# Side-chain requirements of a minibinder against a TfoX/Sxy family protein

The site on this TfoX/Sxy family protein from Chloroflexota mixes flexible methionines and aromatic rings with lysines, arginines and exposed backbone, mostly in loops. A binder must cover the nonpolar groups while leaving the polar ones with partners or access to water.

Target sequence: MADWPKKDGALIERVDGLLSIAPVRRKNMFGTAAWFLESNDMMFVGAWGEGIMVRVGEGRTKGLIESGDAEPFDPMGGRPMREYVFIGGHRIAEDDELLSWLDEASDFAGTLPPKKKKSKKTTLQAKQDNPNLERAH

Starting 70-residue minibinder: SKKKRRILLRMAKKMYKKLQKKGLKDLDEKLFIEFFFYNFEDHEDPLKIPEDELDNFEDFIKEYYESTKN

Structure prediction before any mutation:
Amino acid sequence: MADWPKKDGALIERVDGLLSIAPVRRKNMFGTAAWFLESNDMMFVGAWGEGIMVRVGEGRTKGLIESGDAEPFDPMGGRPMREYVFIGGHRIAEDDELLSWLDEASDFAGTLPPKKKKSKKTTLQAKQDNPNLERAH
Amino acid sequence: SKKKRRILLRMAKKMYKKLQKKGLKDLDEKLFIEFFFYNFEDHEDPLKIPEDELDNFEDFIKEYYESTKN
Repeated sequence: MADWPKKDGALIERVDGLLSIAPVRRKNMFGTAAWFLESNDMMFVGAWGEGIMVRVGEGRTKGLIESGDAEPFDPMGGRPMREYVFIGGHRIAEDDELLSWLDEASDFAGTLPPKKKKSKKTTLQAKQDNPNLERAH
Repeated sequence: SKKKRRILLRMAKKMYKKLQKKGLKDLDEKLFIEFFFYNFEDHEDPLKIPEDELDNFEDFIKEYYESTKN
């Protein structure tokens, strides 16, 4: 049984405030909040307990874990994700520390190709909750 | 509430079956359902969960699966 962390509303609002003028979207995810780039709809950061999970890519992830500067991120208790690290709350106590991680993660995610056609899936989602309402039955 | 839990469970099982058909056959169903509940149980009405939240969760599970297989 997984023992997932409680939401930290203060952390969520802190990240949201620091990103308030950025071209990003906040969404509910992981029982918490996550932020996506508007340009390619890629997630780059999420609040996770008292810290954050950030997408920095496979090579950077490996390096950070090896140096002890970040921890593996394993949301389902199986295996660590290759492109994400967890940054504990003590490592983001100052705004400039947090902003540095947010900037790195957004820069990395900005290099990724856009997700597959999201607009049509979004239009059909309400119908998938009821098989008889699915537009493309 | 009991009604809310039934709806969430049905939604989670529907998504799980969809993911299995898309090739995620080694995904643990019990763990997936628990994570689905963790992610969505704070919504007041499961039928009003925005579809992009459901899509993003599904996409993340696909990414988790691919990221942890290698």

All structures and binding effects described here are computed rather than measured, and may be mistaken.

In the starting model, binder helix 2 lies against target Trp4, Phe30 and Met76, while helix 3 runs from target Asn28 past Met81 to Arg82. Mutations are always in the binder. Each mutant is made from, and compared with, the incumbent, meaning the best design so far.

## The aromatic core

Tyr38Phe makes no appreciable difference to the calculation. Binder Tyr38 lies against target Trp4, Phe30, Gly31 and Trp48 and hydrogen-bonds to the backbone of Pro5 and Phe30. Phenylalanine gives up those bonds and the Gly31 contact but keeps the aromatic neighbors, suggesting that the ring matters more than the hydroxyl. Tyr38 is retained.

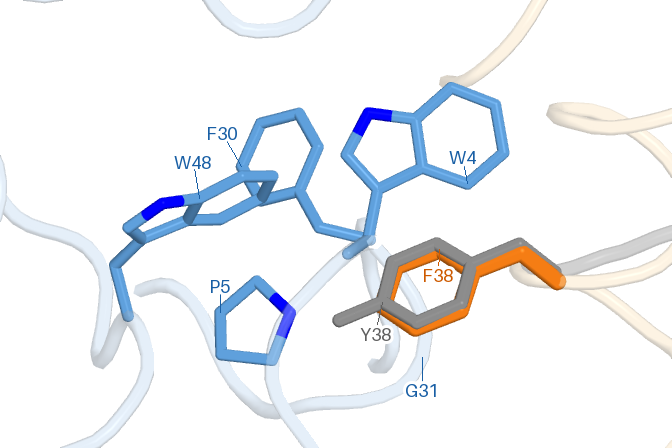
Tyr38Phe, with the old side chain in gray, the new one in orange, and target Trp4, Pro5, Phe30, Gly31 and Trp48 in blue. Each close-up shows one of several predicted models, with close polar atoms joined by dashes; some don't hold up in repeat predictions, and the text doesn't count them.

Phe35Val+Phe60Ile is disfavored and set aside. In the incumbent, Phe35 rests on target Trp4 and Met76, and Phe60 sits among target Met29, Phe30, Met43, Pro75 and Met81. Smaller, branched side chains may underfill both sites, but the mutant cannot be placed reliably, and this pair does not separate their effects.

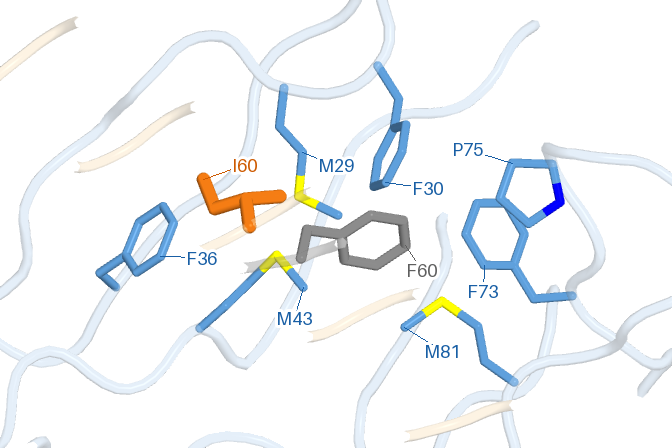
Phe60Ile from the double mutant, with target Met29, Phe30, Met43, Pro75 and Met81.

The calculation also disfavors Phe60Ile alone, so Phe60 stays. Again no dependable bound structure emerges. Because isoleucine is strongly nonpolar, the likely deficit is shape: it lacks the reach and flat face that a ring offers the target's methionines.

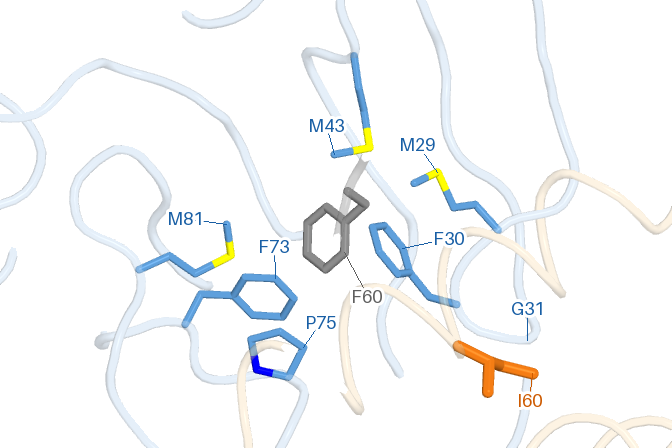
Phe60Ile laid onto the incumbent's pose, with target Met29, Phe30, Met43, Pro75 and Met81.

## Acidic residues of helix 3

Glu51Gln is neither favored nor disfavored, and is not kept. Neither side chain contacts the target consistently, so this charge appears dispensable. Elsewhere, binder Ser67 gains a main-chain hydrogen bond with target Arg82, while binder Asn39 loses its bond to target Gly31.

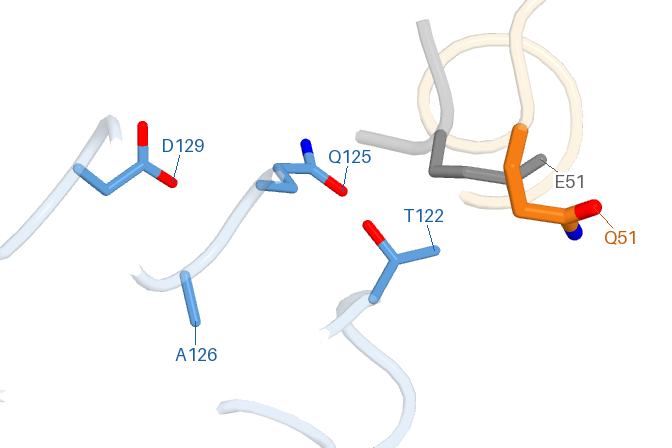
Glu51Gln, with target Thr122, Gln125, Ala126 and Asp129.

Glu66Asp comes out level with the incumbent, which stands. Both residues hydrogen-bond to target Arg82 through their own backbone, which may explain why side-chain length matters little. Binder Tyr64 gains contact with target Arg79, while hydrogen bonds from binder Asn39 to target Gly31 and from binder Thr68 to target Arg79 lapse.

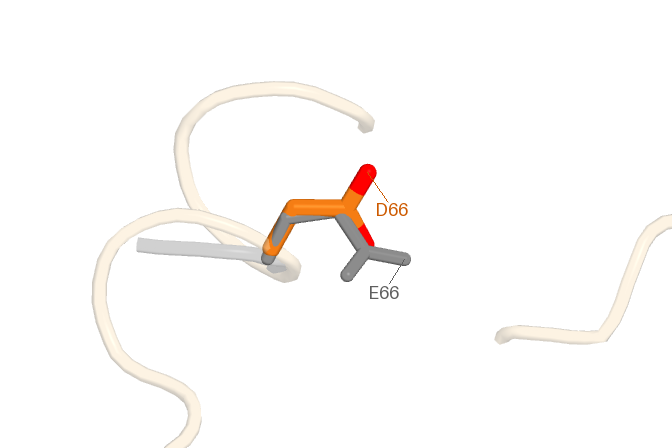
Glu66Asp, with no target residue near enough to be drawn.

The calculation is indifferent to Glu51Asp. The shorter acid, like glutamate, finds no lasting partner on the target, and Glu51 remains.

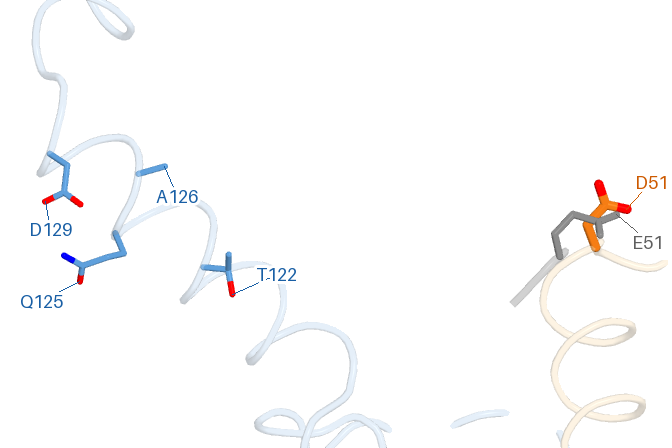
Glu51Asp, with target Thr122, Gln125, Ala126 and Asp129.

Glu63Met+Glu66Tyr ties with the incumbent and is not adopted. Binder Glu63 forms a salt bridge with target Arg55 and a hydrogen bond with Tyr84, but lies near the like charge of target Glu83. Methionine drops these polar interactions, stays against target Met81 and Tyr84, and adds Met43. Binder Tyr66 only grazes target Arg82, and binder Asp59 gains a salt bridge with target Lys118. The gains and losses may cancel.

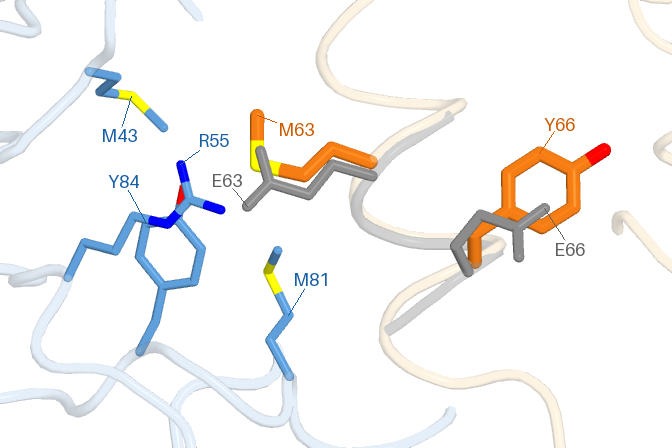
Glu63Met+Glu66Tyr, with target Met43, Arg55, Met81 and Tyr84.

## Helix 2 and its surroundings

For Asn39Tyr, the calculation shows no preference, so the incumbent holds. Asparagine touches target Met29 and Phe30 and hydrogen-bonds to the backbone of Phe30 and Gly31. Tyrosine keeps only Met29, which binder Asn56 and Phe60 no longer reach. The contacts do not explain why these losses are tolerated.

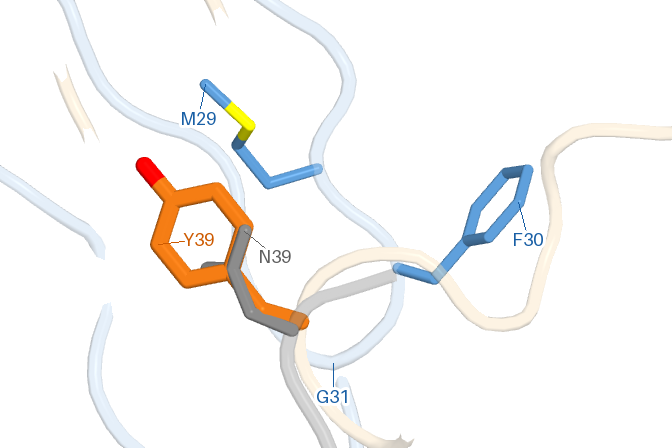
Asn39Tyr, with target Met29, Phe30 and Gly31.

Phe35Glu+Asp42Tyr is disfavored by the calculation and dropped. It puts a carboxylate where a ring meets target Trp4 and Met76, and removes the acid that pairs with target Lys7. Either change could be costly, but the mutant's position is too uncertain for its contacts to be read.

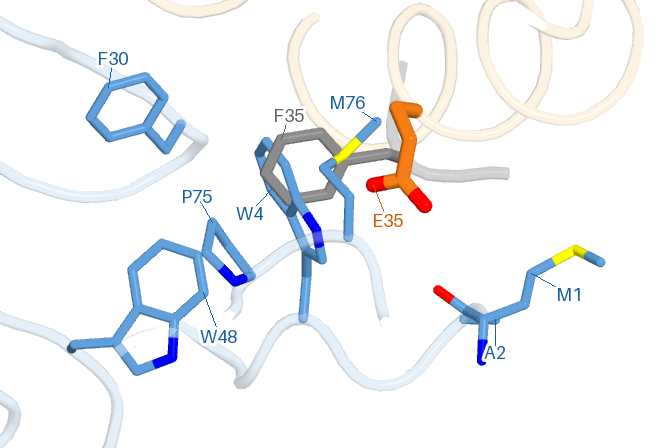
Phe35Glu, with target Trp4, Phe30, Trp48, Pro75 and Met76.

Lys14Tyr+Phe32Ile is neutral and is not carried forward. In helix 1, Tyr14 reaches target Asp129 and Asn130, whereas lysine has no regular partner. Binder residue 32 merely brushes target Met76 in either form. Binder Met11 gains contact with target Leu133, but binder Asp42 loses its salt bridge to target Lys7.

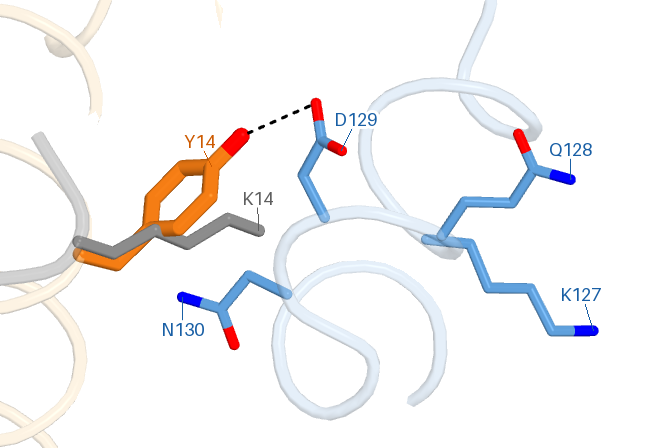
Lys14Tyr, with target Lys127, Gln128, Asp129 and Asn130.

The calculation disfavors Phe60Val, leaving the incumbent in place. No trustworthy complex is obtained. As with isoleucine, a short, β-branched side chain probably cannot span the pocket between target Met29 and Met81, and it may also suit the helix less well.

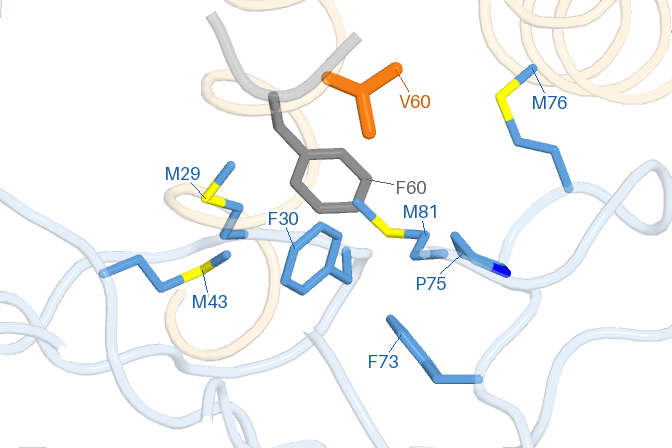
Phe60Val laid onto the incumbent's pose, with target Met29, Phe30, Met43, Pro75 and Met81.

Asn39Ser+Asp55Glu is favored and becomes the incumbent. Ser39 keeps contact with target Phe30, leaves Met29, and replaces asparagine's hydrogen bonds with a backbone-to-backbone bond to target Gly31. A small side chain may let helix 2 settle against this loop. Binder residue 55 has no persistent target contact before or after, but neither mutation is tested alone, so the gain belongs to the pair.

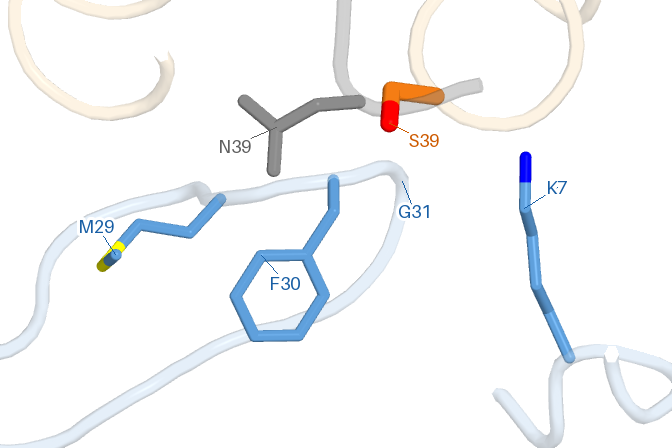
Asn39Ser, with target Lys7, Met29, Phe30 and Gly31.

Against this incumbent, Phe35Tyr is disfavored and discarded. Phe35 now touches target Trp4, Phe30, Trp48 and Met76, and tyrosine keeps all but Trp48. Binder Tyr64 and Thr68 also lose interactions with target Arg79. The added hydroxyl plausibly fits poorly in so nonpolar a pocket.

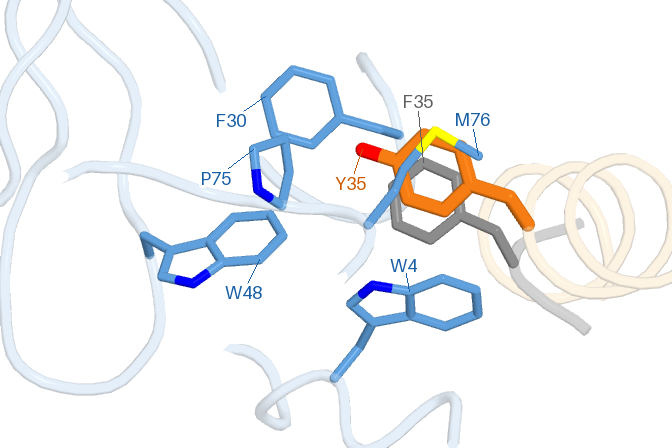
Phe35Tyr, with target Trp4, Phe30, Trp48, Pro75 and Met76.

## The polar rim of helix 3 and the face of helix 2

Glu63Pro is disfavored by the calculation, so Glu63 stays. Proline loses the salt bridge to target Arg55 and the hydrogen bond to Tyr84, and scarcely reaches Met81. Binder Tyr64 also leaves target Pro75, and binder Glu66 and Ser67 lose backbone bonds to target Arg82. Since methionine is tolerated here in an earlier double mutant, distortion of the helix is a likelier cause than loss of charge.

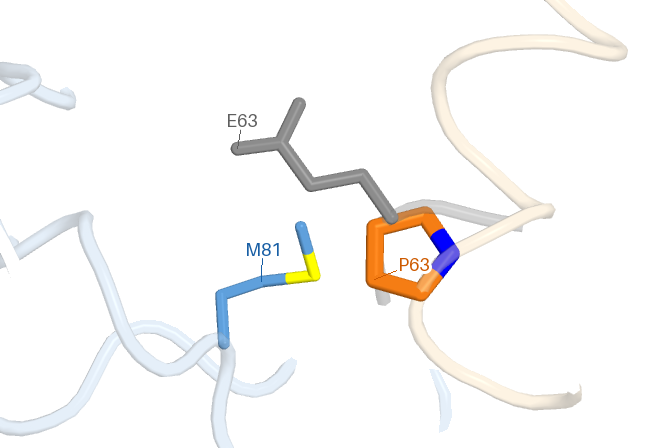
Glu63Pro, with the old binder laid onto the new pose beside target Met81.

The calculation disfavors Ser39Trp, and serine is retained. The indole covers target Met29 as well as Phe30, but the main-chain bond to Gly31 disappears and binder Asn56 loses its contact with target Met29. Tyrosine matches asparagine at this position, so bulk is not always penalized; it may instead forfeit a close backbone approach that serine allows.

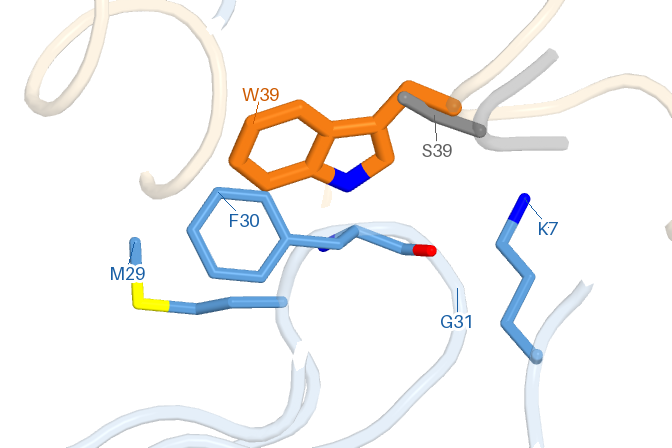
Ser39Trp, with target Lys7, Met29, Phe30 and Gly31.

Lys62Glu is favored by the calculation and carried forward. Binder Lys62 sits near target Lys118, whereas glutamate forms no stable contact. The benefit therefore seems to come from relieving repulsion beside a basic surface. Smaller shifts accompany it: binder Ser67 gains contact with target Met81, for example, and binder Leu31 leaves target Trp4.

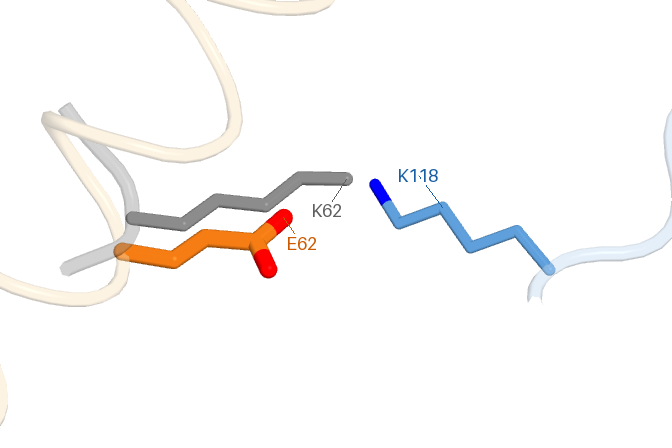
Lys62Glu, with target Lys118.

The calculation favors Ser67Gln, which joins the incumbent. Serine touches target Met81 and hydrogen-bonds with Arg82. Glutamine preserves the Met81 contact and the main-chain pairing with Arg82, extends over target Glu83 and Tyr84, and hydrogen-bonds to both the backbone and side chain of Glu83. Its length probably brings an amide to partners that serine cannot reach. Binder Glu63 also gains a salt bridge with target Lys115.

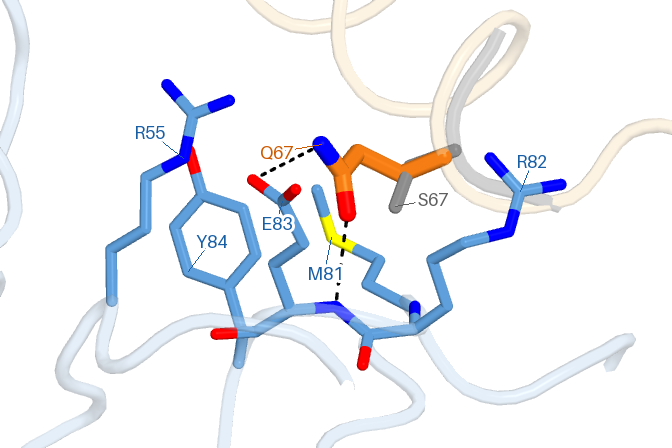
Ser67Gln, with target Arg55, Met81, Arg82, Glu83 and Tyr84.

Phe35Met is strongly disfavored and is not kept. Methionine still meets target Trp4, Phe30 and Met76 but, like tyrosine, misses Trp48. Nearby, binder Tyr38 loses packing against target Pro5 and Lys7, along with its backbone bond to Lys7. A rigid phenyl ring may both fill the pocket and position the next helical turn, which a flexible chain would do less well.

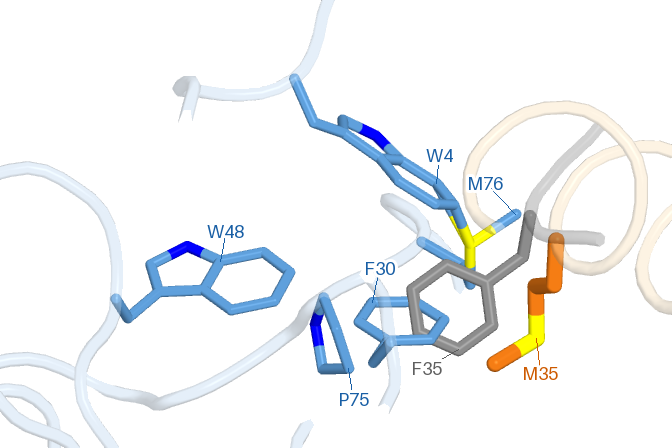
Phe35Met, with target Trp4, Phe30, Trp48, Pro75 and Met76.

## The interface as a whole

The best design of the series carries Asn39Ser+Asp55Glu+Lys62Glu+Ser67Gln, and the calculation favors it over the starting design by a wide margin.

Final sequence: SKKKRRILLRMAKKMYKKLQKKGLKDLDEKLFIEFFFYSFEDHEDPLKIPEDELENFEDFIEEYYEQTKN

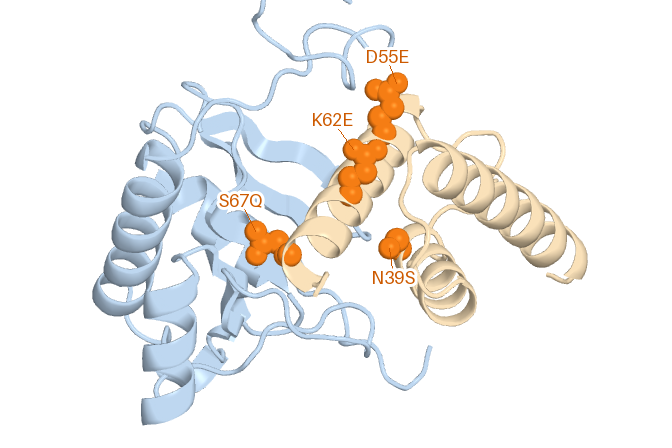
The final complex, with the target in pale blue, the binder in pale orange, and side chains that differ from the start as orange spheres.

The predictions favor a binder anchored by phenylalanine at positions 35 and 60. The first lies against target Trp4, Phe30, Trp48 and Met76, and the second among target Met29, Phe30, Met43, Pro75 and Met81. Binder Tyr38 and Tyr64 flank these anchors; phenylalanine serves about equally at 38, while 64 is untested.

Around this core, the predictions favor a small serine at 39 beside target Gly31, assessed together with glutamate at 55. They also favor glutamate over lysine at 62, near target Lys118, and a long, neutral glutamine at 67 that reaches target Glu83. Binder positions 51 and 66 appear tolerant. The changes to avoid, on these predictions, are small branched residues at 60, a hydroxyl or flexible chain at 35, tryptophan at 39 and proline at 63.